Reading a nanobody interface on thioredoxin

A helix on bacterial thioredoxin presents a lysine that the starting nanobody approaches with acidic, polar and aromatic side chains at once.

Target sequence: MKMVKYVESIDEFKEYVGSGKVVMDFYAEWCGPCKMLTPVLEEVSKKLEGQVRIVKCDIDKFPEIASAFKVMSVPTLIYFQDGKAITAMSGYMPEPQLLNWISEAQKKAA

Starting nanobody: QVQLVESGGGLVQVGGSLRLSCVVSGSDDDLFWVGWYRQAPGKRREMVADIFGPSLTTYAGSVKGRFTISRDNAKKTSYLQMNNVKPEDTGVYYCRLLDGREYWGQGTQVTVSS

Backbone model:
Amino acid sequence: MKMVKYVESIDEFKEYVGSGKVVMDFYAEWCGPCKMLTPVLEEVSKKLEGQVRIVKCDIDKFPEIASAFKVMSVPTLIYFQDGKAITAMSGYMPEPQLLNWISEAQKKAA
Amino acid sequence: QVQLVESGGGLVQVGGSLRLSCVVSGSDDDLFWVGWYRQAPGKRREMVADIFGPSLTTYAGSVKGRFTISRDNAKKTSYLQMNNVKPEDTGVYYCRLLDGREYWGQGTQVTVSS
């Protein structure tokens, strides 16, 4: 299955971001731009299968996670590598820009 | 090479307090994911508390409100403040660091006497 994964617990969040390469999309159900970003994330997830995992975290369900990582607006994307938050981006972006952002984030982690 | 050394364990009376320390050497990085685990005789090692990222703290239900984890990245040290200890808190306490790899200390014994 190629679906974008969703955080369902704090322990699951830590498991997702604790190792490997992960883009975490912090979103809210009331957020229009977040809804526009979802299909873009699904396409990017397919293209990056086995390389970078795309995961979503609902800030209303997990306010303590959002607070800990200083998420101030939605959507906010944070790139994690091996448990460390490397860089963040706010707002909608189309697929080419998202792929480029992920590529640049990987270079920063190197 | 990364090494974790725990200290501060010992004998403590029920209701008393102890502060455990874990000094990390051999790492240039901040302690991004650091935690404390414990193992009682005949039981599996269990999570007690951890800090993930800048400030995300998690506690086992059995210690919430009594124990406090903290971290001093300048000293590369993690602390576990144990207050109002109970007999079931007896065990060997291990520091854990996850930083690309998993690292453990050798442990420090805490014994709660009645």
């Amino acid at each position: 299955m190629k679906m974008v994964k969703y955080v369902e617990s704090i322990d699951e969040f830590k498991e997702y971001v604790g190792s490997g390469k992960v883009v975490m999309d912090f979103y809210a159900e009331w957020c229009g731009p977040c809804k526009m970003l979802t299909p873009v994330l699904e396409e990017v997830s397919k293209k990056l299968e086995g390389q970078v995992r795309i995961v979503k975290c609902d800030i209303d369900k997990f306010p303590e996670i959002a607070s800990a990582f200083k998420v101030m607006s939605v959507p906010t994307l944070i790139y994690f590598q091996d448990g460390k938050a490397i860089t963040a981006m706010s707002g909608y972006m189309p697929e080419p820009q998202l792929l480029n952002w992920i590529s640049e984030a990987q270079k920063k982690a190197a | 090479q990364v090494q974790l050394v725990e200290s501060g364990g010992g004998l403590v009376q029920v209701g008393g307090s102890l502060r455990l320390s874990c000094v990390v050497s051999g790492s240039d990085d901040d302690l991004f994911w650091v935690g404390w685990y414990r193992q009682a005789p005949g039981k599996r090692r269990e999570m007690v508390a951890d800090i993930f990222g800048p400030s995300l703290t998690t506690y086992a239900g059995s210690v919430k409100g009594r124990f406090t984890i903290s971290r001093d990245n300048a000293k590369k040290t993690s602390y576990l403040q144990m207050n109002n200890v109970k007999p079931e808190d007896t065990g060997v306490y291990y520091c854990r660091l996850l930083d690309g790899r998993e690292y453990w200390g050798q442990g420090t014994q805490v014994t709660v006497s009645s």

Numbering is sequential along each chain, not by an antibody scheme. The lysine is target K14; the site also includes a helix carrying A68 and F69, and the D82–G83 loop leading to K84. All structures here are predicted, and every outcome is computed from their interfaces rather than measured. Mutations are always in the binder, and each design is built on and compared with the running best, initially the starting nanobody.

1. G53F puts a ring on a CDR2 glycine that only grazes target F69. Predicted affinity falls. The complex cannot be modelled reliably, so the new contacts are unknown. The loop may need glycine's flexibility or lack room for a ring.

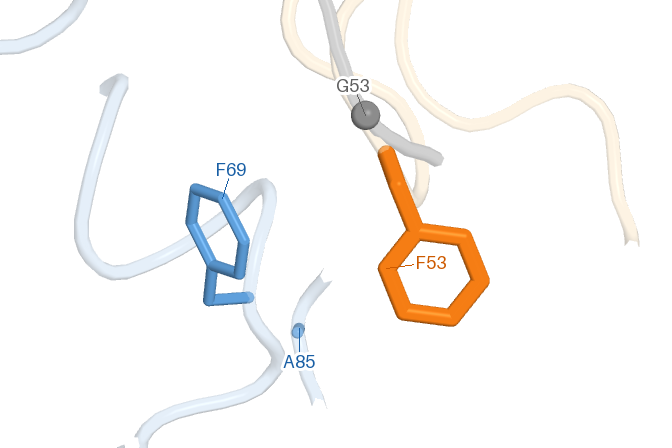
G53F near target F69 and A85, with the old side chain gray, the new one orange and target residues blue. Throughout, dashed lines are the polar contacts of just the one model drawn; only those that persist from model to model count as bonds in the text.

2. D99L replaces a CDR3 aspartate that forms a salt bridge with target K84. Predicted affinity is about the same, and the running best stays. Leucine finds no lasting partner, which suggests that this bridge contributes little.

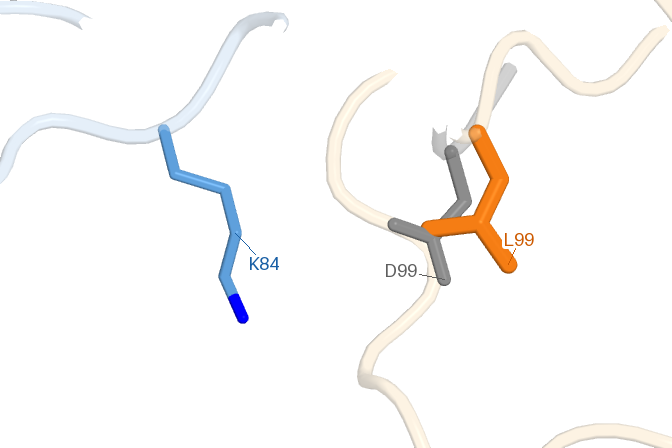
D99L beside target K84.

3. D50Y exchanges the CDR2 aspartate paired with target K14 for tyrosine. The modelled interaction gets much weaker, and no dependable binding arrangement emerges. Both the lost charge and the added bulk are plausible causes.

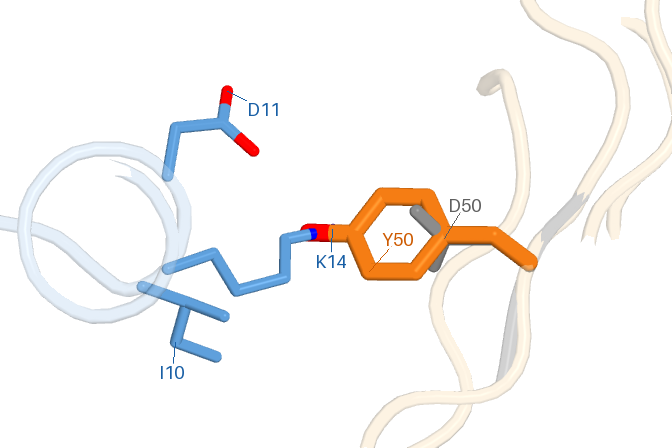
D50Y laid onto the earlier design's pose, with target I10, D11 and K14.

4. D50N+D99Q turns the aspartates bridging to target K14 and K84 into neutral amides. Predicted affinity is far lower, and the binder's placement becomes uncertain. Since design 2 tolerates losing the charge at 99, suspicion falls on D50N, although the pair does not isolate it.

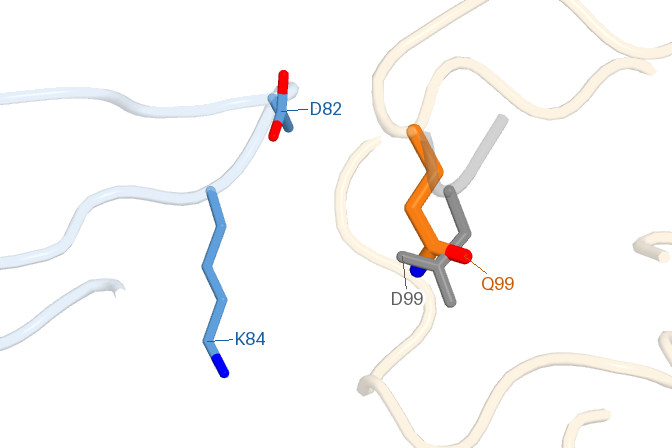
D99Q with target D82 and K84.

5. D29P+T58V alters a CDR1 aspartate that bridges to target K84 and a CDR2 threonine that hydrogen-bonds to target K14. Predicted affinity falls, with no trustworthy model of the complex. Neither new side chain can make those polar bonds, and proline also restricts the backbone; either mutation could be responsible.

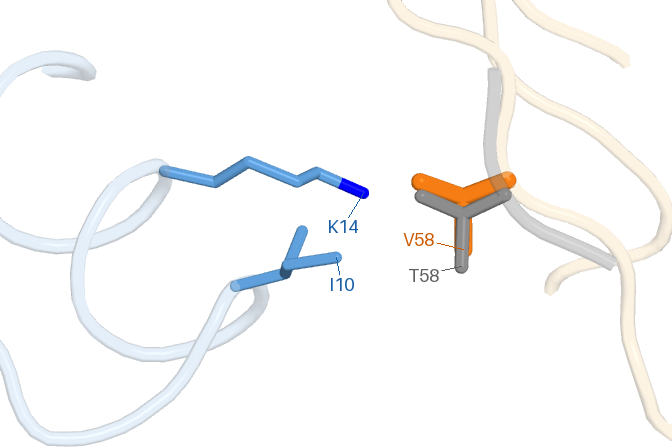
T58V with target I10 and K14.

6. T58Q offers a longer polar side chain in place of the threonine bonded to target K14. Predicted affinity hardly moves, so T58 stays. Glutamine keeps the hydrogen bond and also reaches target I10, an extra contact that brings no evident gain.

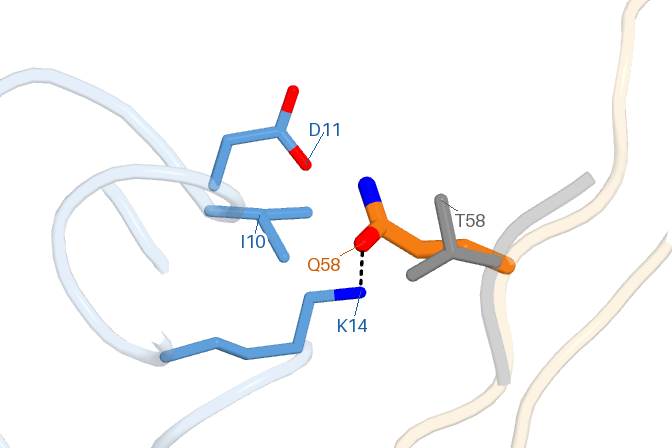
T58Q with target I10, D11 and K14.

7. P54V+D99N changes a CDR2 proline resting against target F69 and the aspartate paired with target K84. Predicted affinity rises sharply, and this becomes the running best. V54 lies against target A68 and K70 and makes a backbone-to-backbone hydrogen bond with A68, while N99 only brushes K84. Binder F32 shifts from target K84 to F69, and binder W33 and L98 gain contact with target G83. Unlike proline, valine has a backbone NH to donate, an attractive explanation, but the two mutations share the credit.

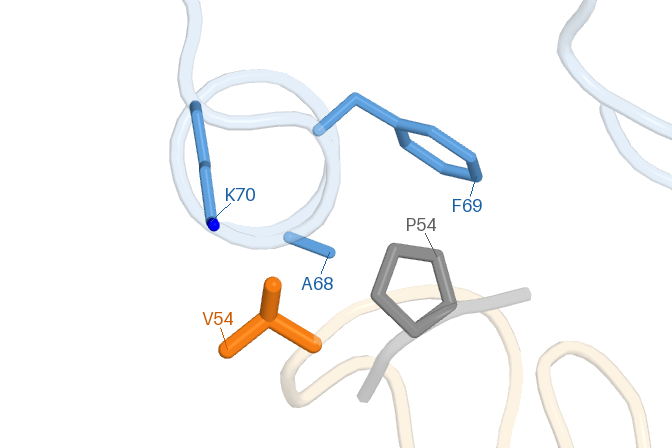
P54V with target A68, F69 and K70.

8. D50Q substitutes a neutral amide for the aspartate bridging to target K14. Predicted affinity is much lower, and the model cannot place the binder with confidence. Together with designs 3 and 4, this suggests that hydrogen-bonding ability cannot stand in for a short, negatively charged side chain here.

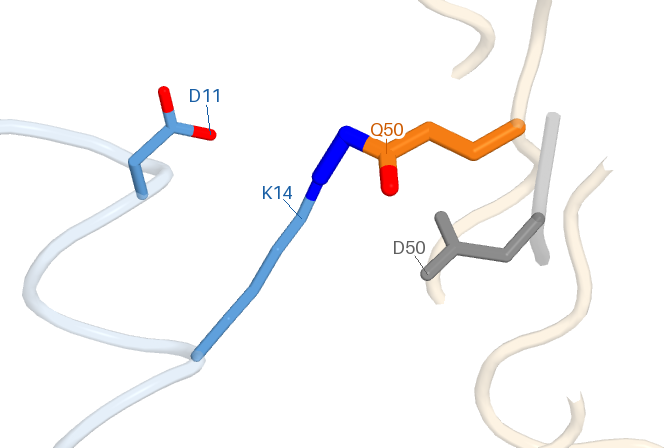
D50Q with target D11 and K14.

9. F52M replaces a CDR2 ring nestled against target F13, K14, V17 and F69. The modelled interaction is essentially unchanged, and the mutation is not kept. Methionine retains all these partners except K14, while binder L56 loses target F13. A flexible nonpolar chain apparently serves this greasy patch as well as a ring.

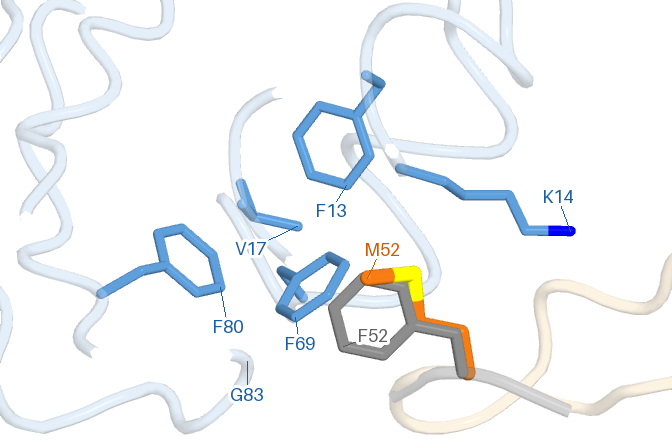
F52M among target F13, K14, V17 and F69.

10. N99E puts an acid where asparagine lightly touches target K84. Predicted affinity falls steeply. Glutamate forms no persistent contact, binder G100 loses a backbone hydrogen bond with target D82, and binder L56 loses target F13 and I65. The longer acid may unsettle CDR3; a nearby lysine does not guarantee a salt bridge.

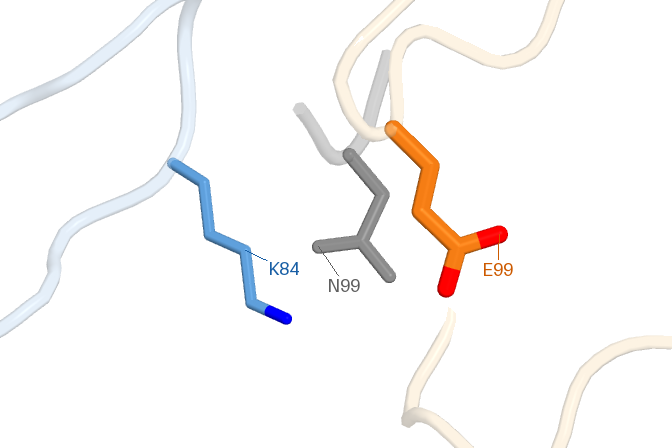
N99E beside target K84.

11. W33L shrinks the CDR1 tryptophan that covers target K14, G18 and G83. The modelled interaction gets far weaker, leaving no reliable structure to inspect. Glycines expose flat backbone surface that suits a broad ring, and leucine is probably too small to span it.

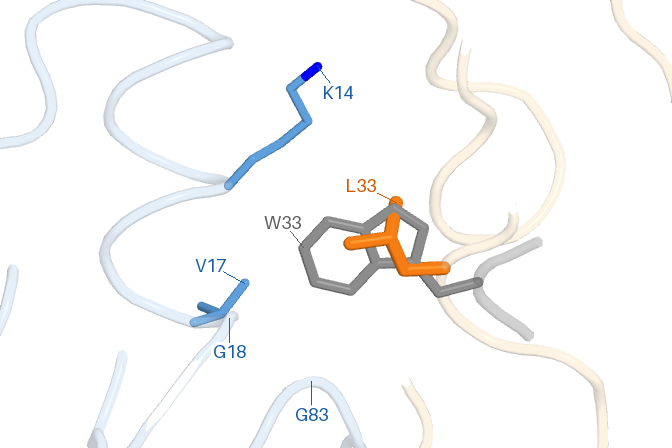
W33L with target K14, V17, G18 and G83.

12. G53Y+G100T gives side chains to two glycines: G53 skims target A68 and F69, and CDR3's G100 bonds to target D82 through the backbone. Predicted affinity is far lower. Y53 contacts target F69, F80, K84 and A85 and hydrogen-bonds to the backbone of G83 and A85, but T100 only grazes D82 and K84. The backbone bonds from binder 54 and 100 disappear, as do the contacts of binder F32 with F69 and W33 with G83. The new contacts seem to displace more useful ones, though the blame cannot be divided.

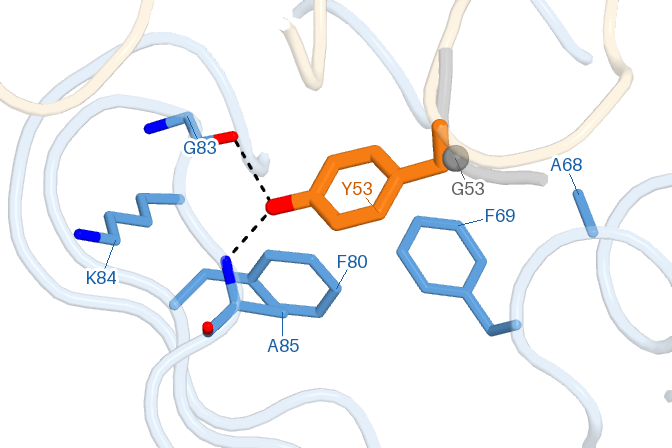
G53Y with target F69, F80, G83, K84 and A85.

13. F52I puts a branched aliphatic side chain in place of the ring against target F13, K14, V17 and F69. Predicted affinity rises, and I52 joins V54 and N99 in the running best. In this model, isoleucine keeps only K14 as a partner, so its contacts do not explain the gain. Its compact, fairly rigid shape may let neighbouring residues settle better.

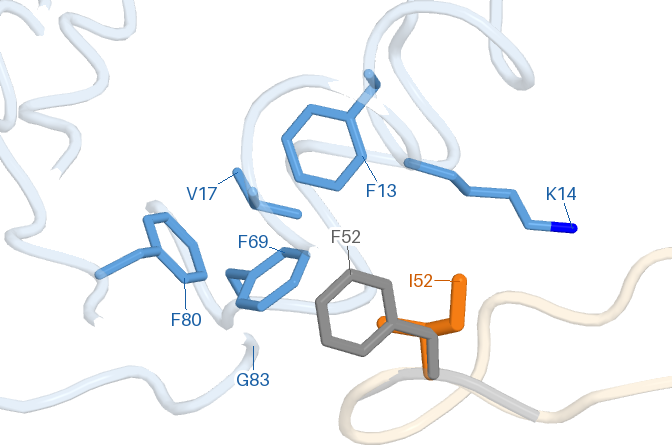
F52I among target F13, K14, V17 and F69.

14. L56R replaces a CDR2 leucine that now lies against target I10 and E64. The modelled interaction gets much weaker, and the binding arrangement is unresolved. Although arginine could in principle pair with E64, the position probably suits a compact nonpolar group next to I10.

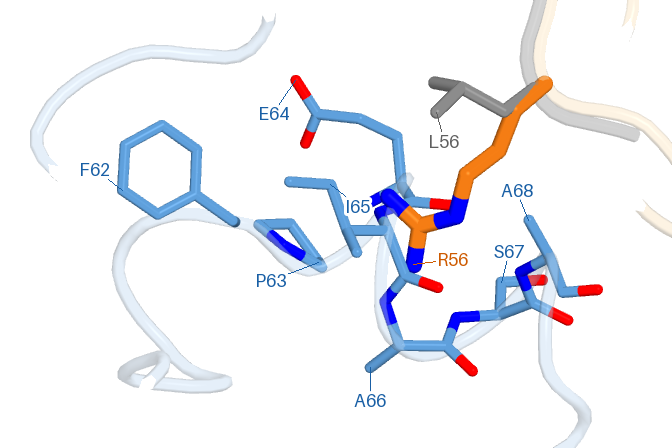
L56R laid onto the earlier design's pose, with target residues F62 to A68, including E64.

15. F32D swaps a CDR1 ring, now touching target F69 and A85, for a small acid. Predicted affinity is higher, and D32 is carried forward. It has no stable target partner, so direct contacts offer no explanation. Relief of crowding or a loose attraction to target K84 is possible.

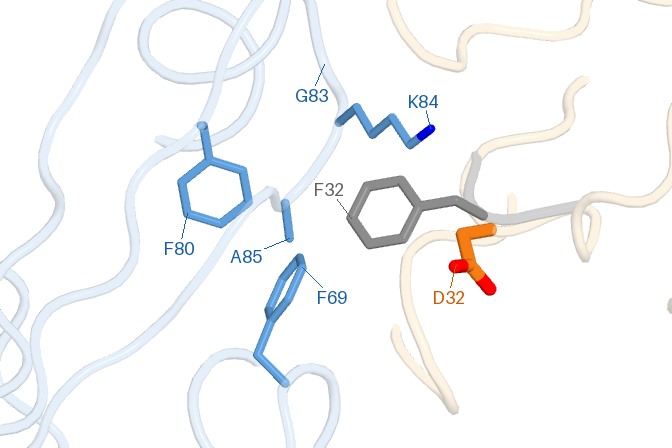
F32D with target F69, G83, K84 and A85.

16. N99A trims the asparagine that lightly contacts target D82 and K84. Predicted affinity falls. Alanine still brushes both, but binder L98 loses its contact with D82. Position 99 may therefore act indirectly, through the shape of CDR3.

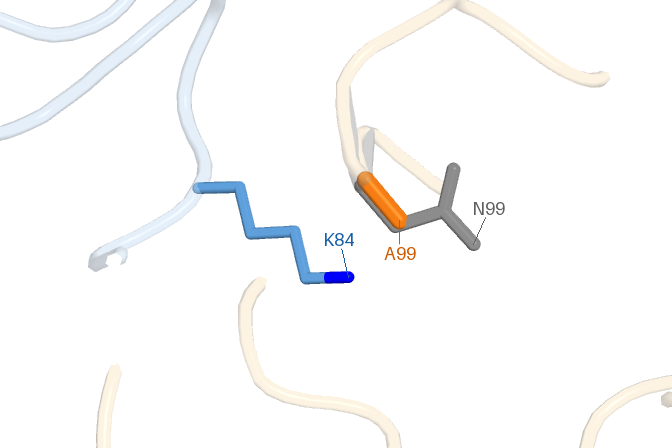
N99A beside target K84.

17. D50A+L98V shortens both the aspartate paired with target K14 and a CDR3 leucine lying on target G18, D82 and G83. Predicted affinity is much lower, with no convincing model of the complex. This fits every other replacement of D50, so the separate effect of L98V remains unknown.

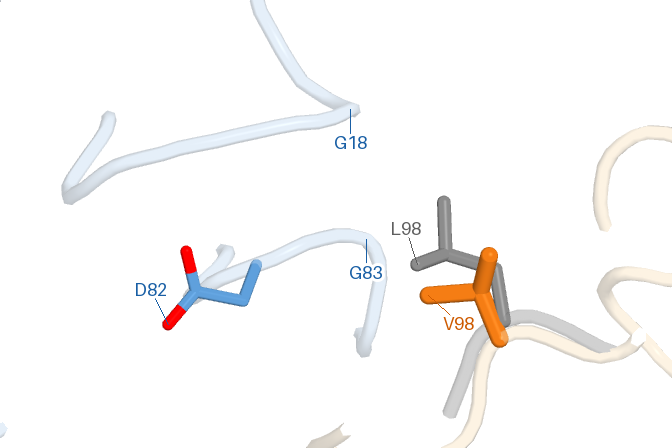
L98V laid onto the earlier design's pose, with target G18, D82 and G83.

The overall best is design 15, carrying F32D+F52I+P54V+D99N. Its predicted affinity is far higher than the starting nanobody's, and its interface is modelled with confidence.

Final nanobody: QVQLVESGGGLVQVGGSLRLSCVVSGSDDDLDWVGWYRQAPGKRREMVADIIGVSLTTYAGSVKGRFTISRDNAKKTSYLQMNNVKPEDTGVYYCRLLNGREYWGQGTQVTVSS

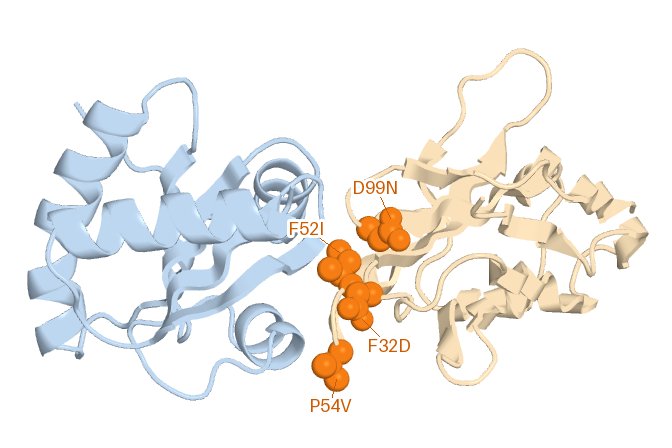
The whole final complex, with the target pale blue, the binder pale orange and side chains that differ from the start as orange spheres.

What does this target want? The predictions favor surrounding target K14 with an aspartate at binder 50, a broad tryptophan at 33 that also covers V17, G18 and G83, and a hydrogen-bonding partner at 58, where threonine and glutamine do about equally well. They prefer isoleucine at 52, which touches target K14 and F69 in the final model, and leucine over arginine at 56, against I10 and E64.

The best model also has backbone hydrogen bonds from binder V54 to target A68 and from G100 to D82, with L98 against the D82–G83 loop and D29 bridging to K84; none of these is tested alone. Aspartate is favored over phenylalanine at 32, and asparagine over glutamate or alanine at 99, despite little direct contact.

The predictions argue against neutralizing D50, shrinking W33, placing a ring at 53, or introducing a charge merely because an opposite one is nearby. On this surface they favor preserving the fit around K14 and the backbone pairings over simply adding contacts.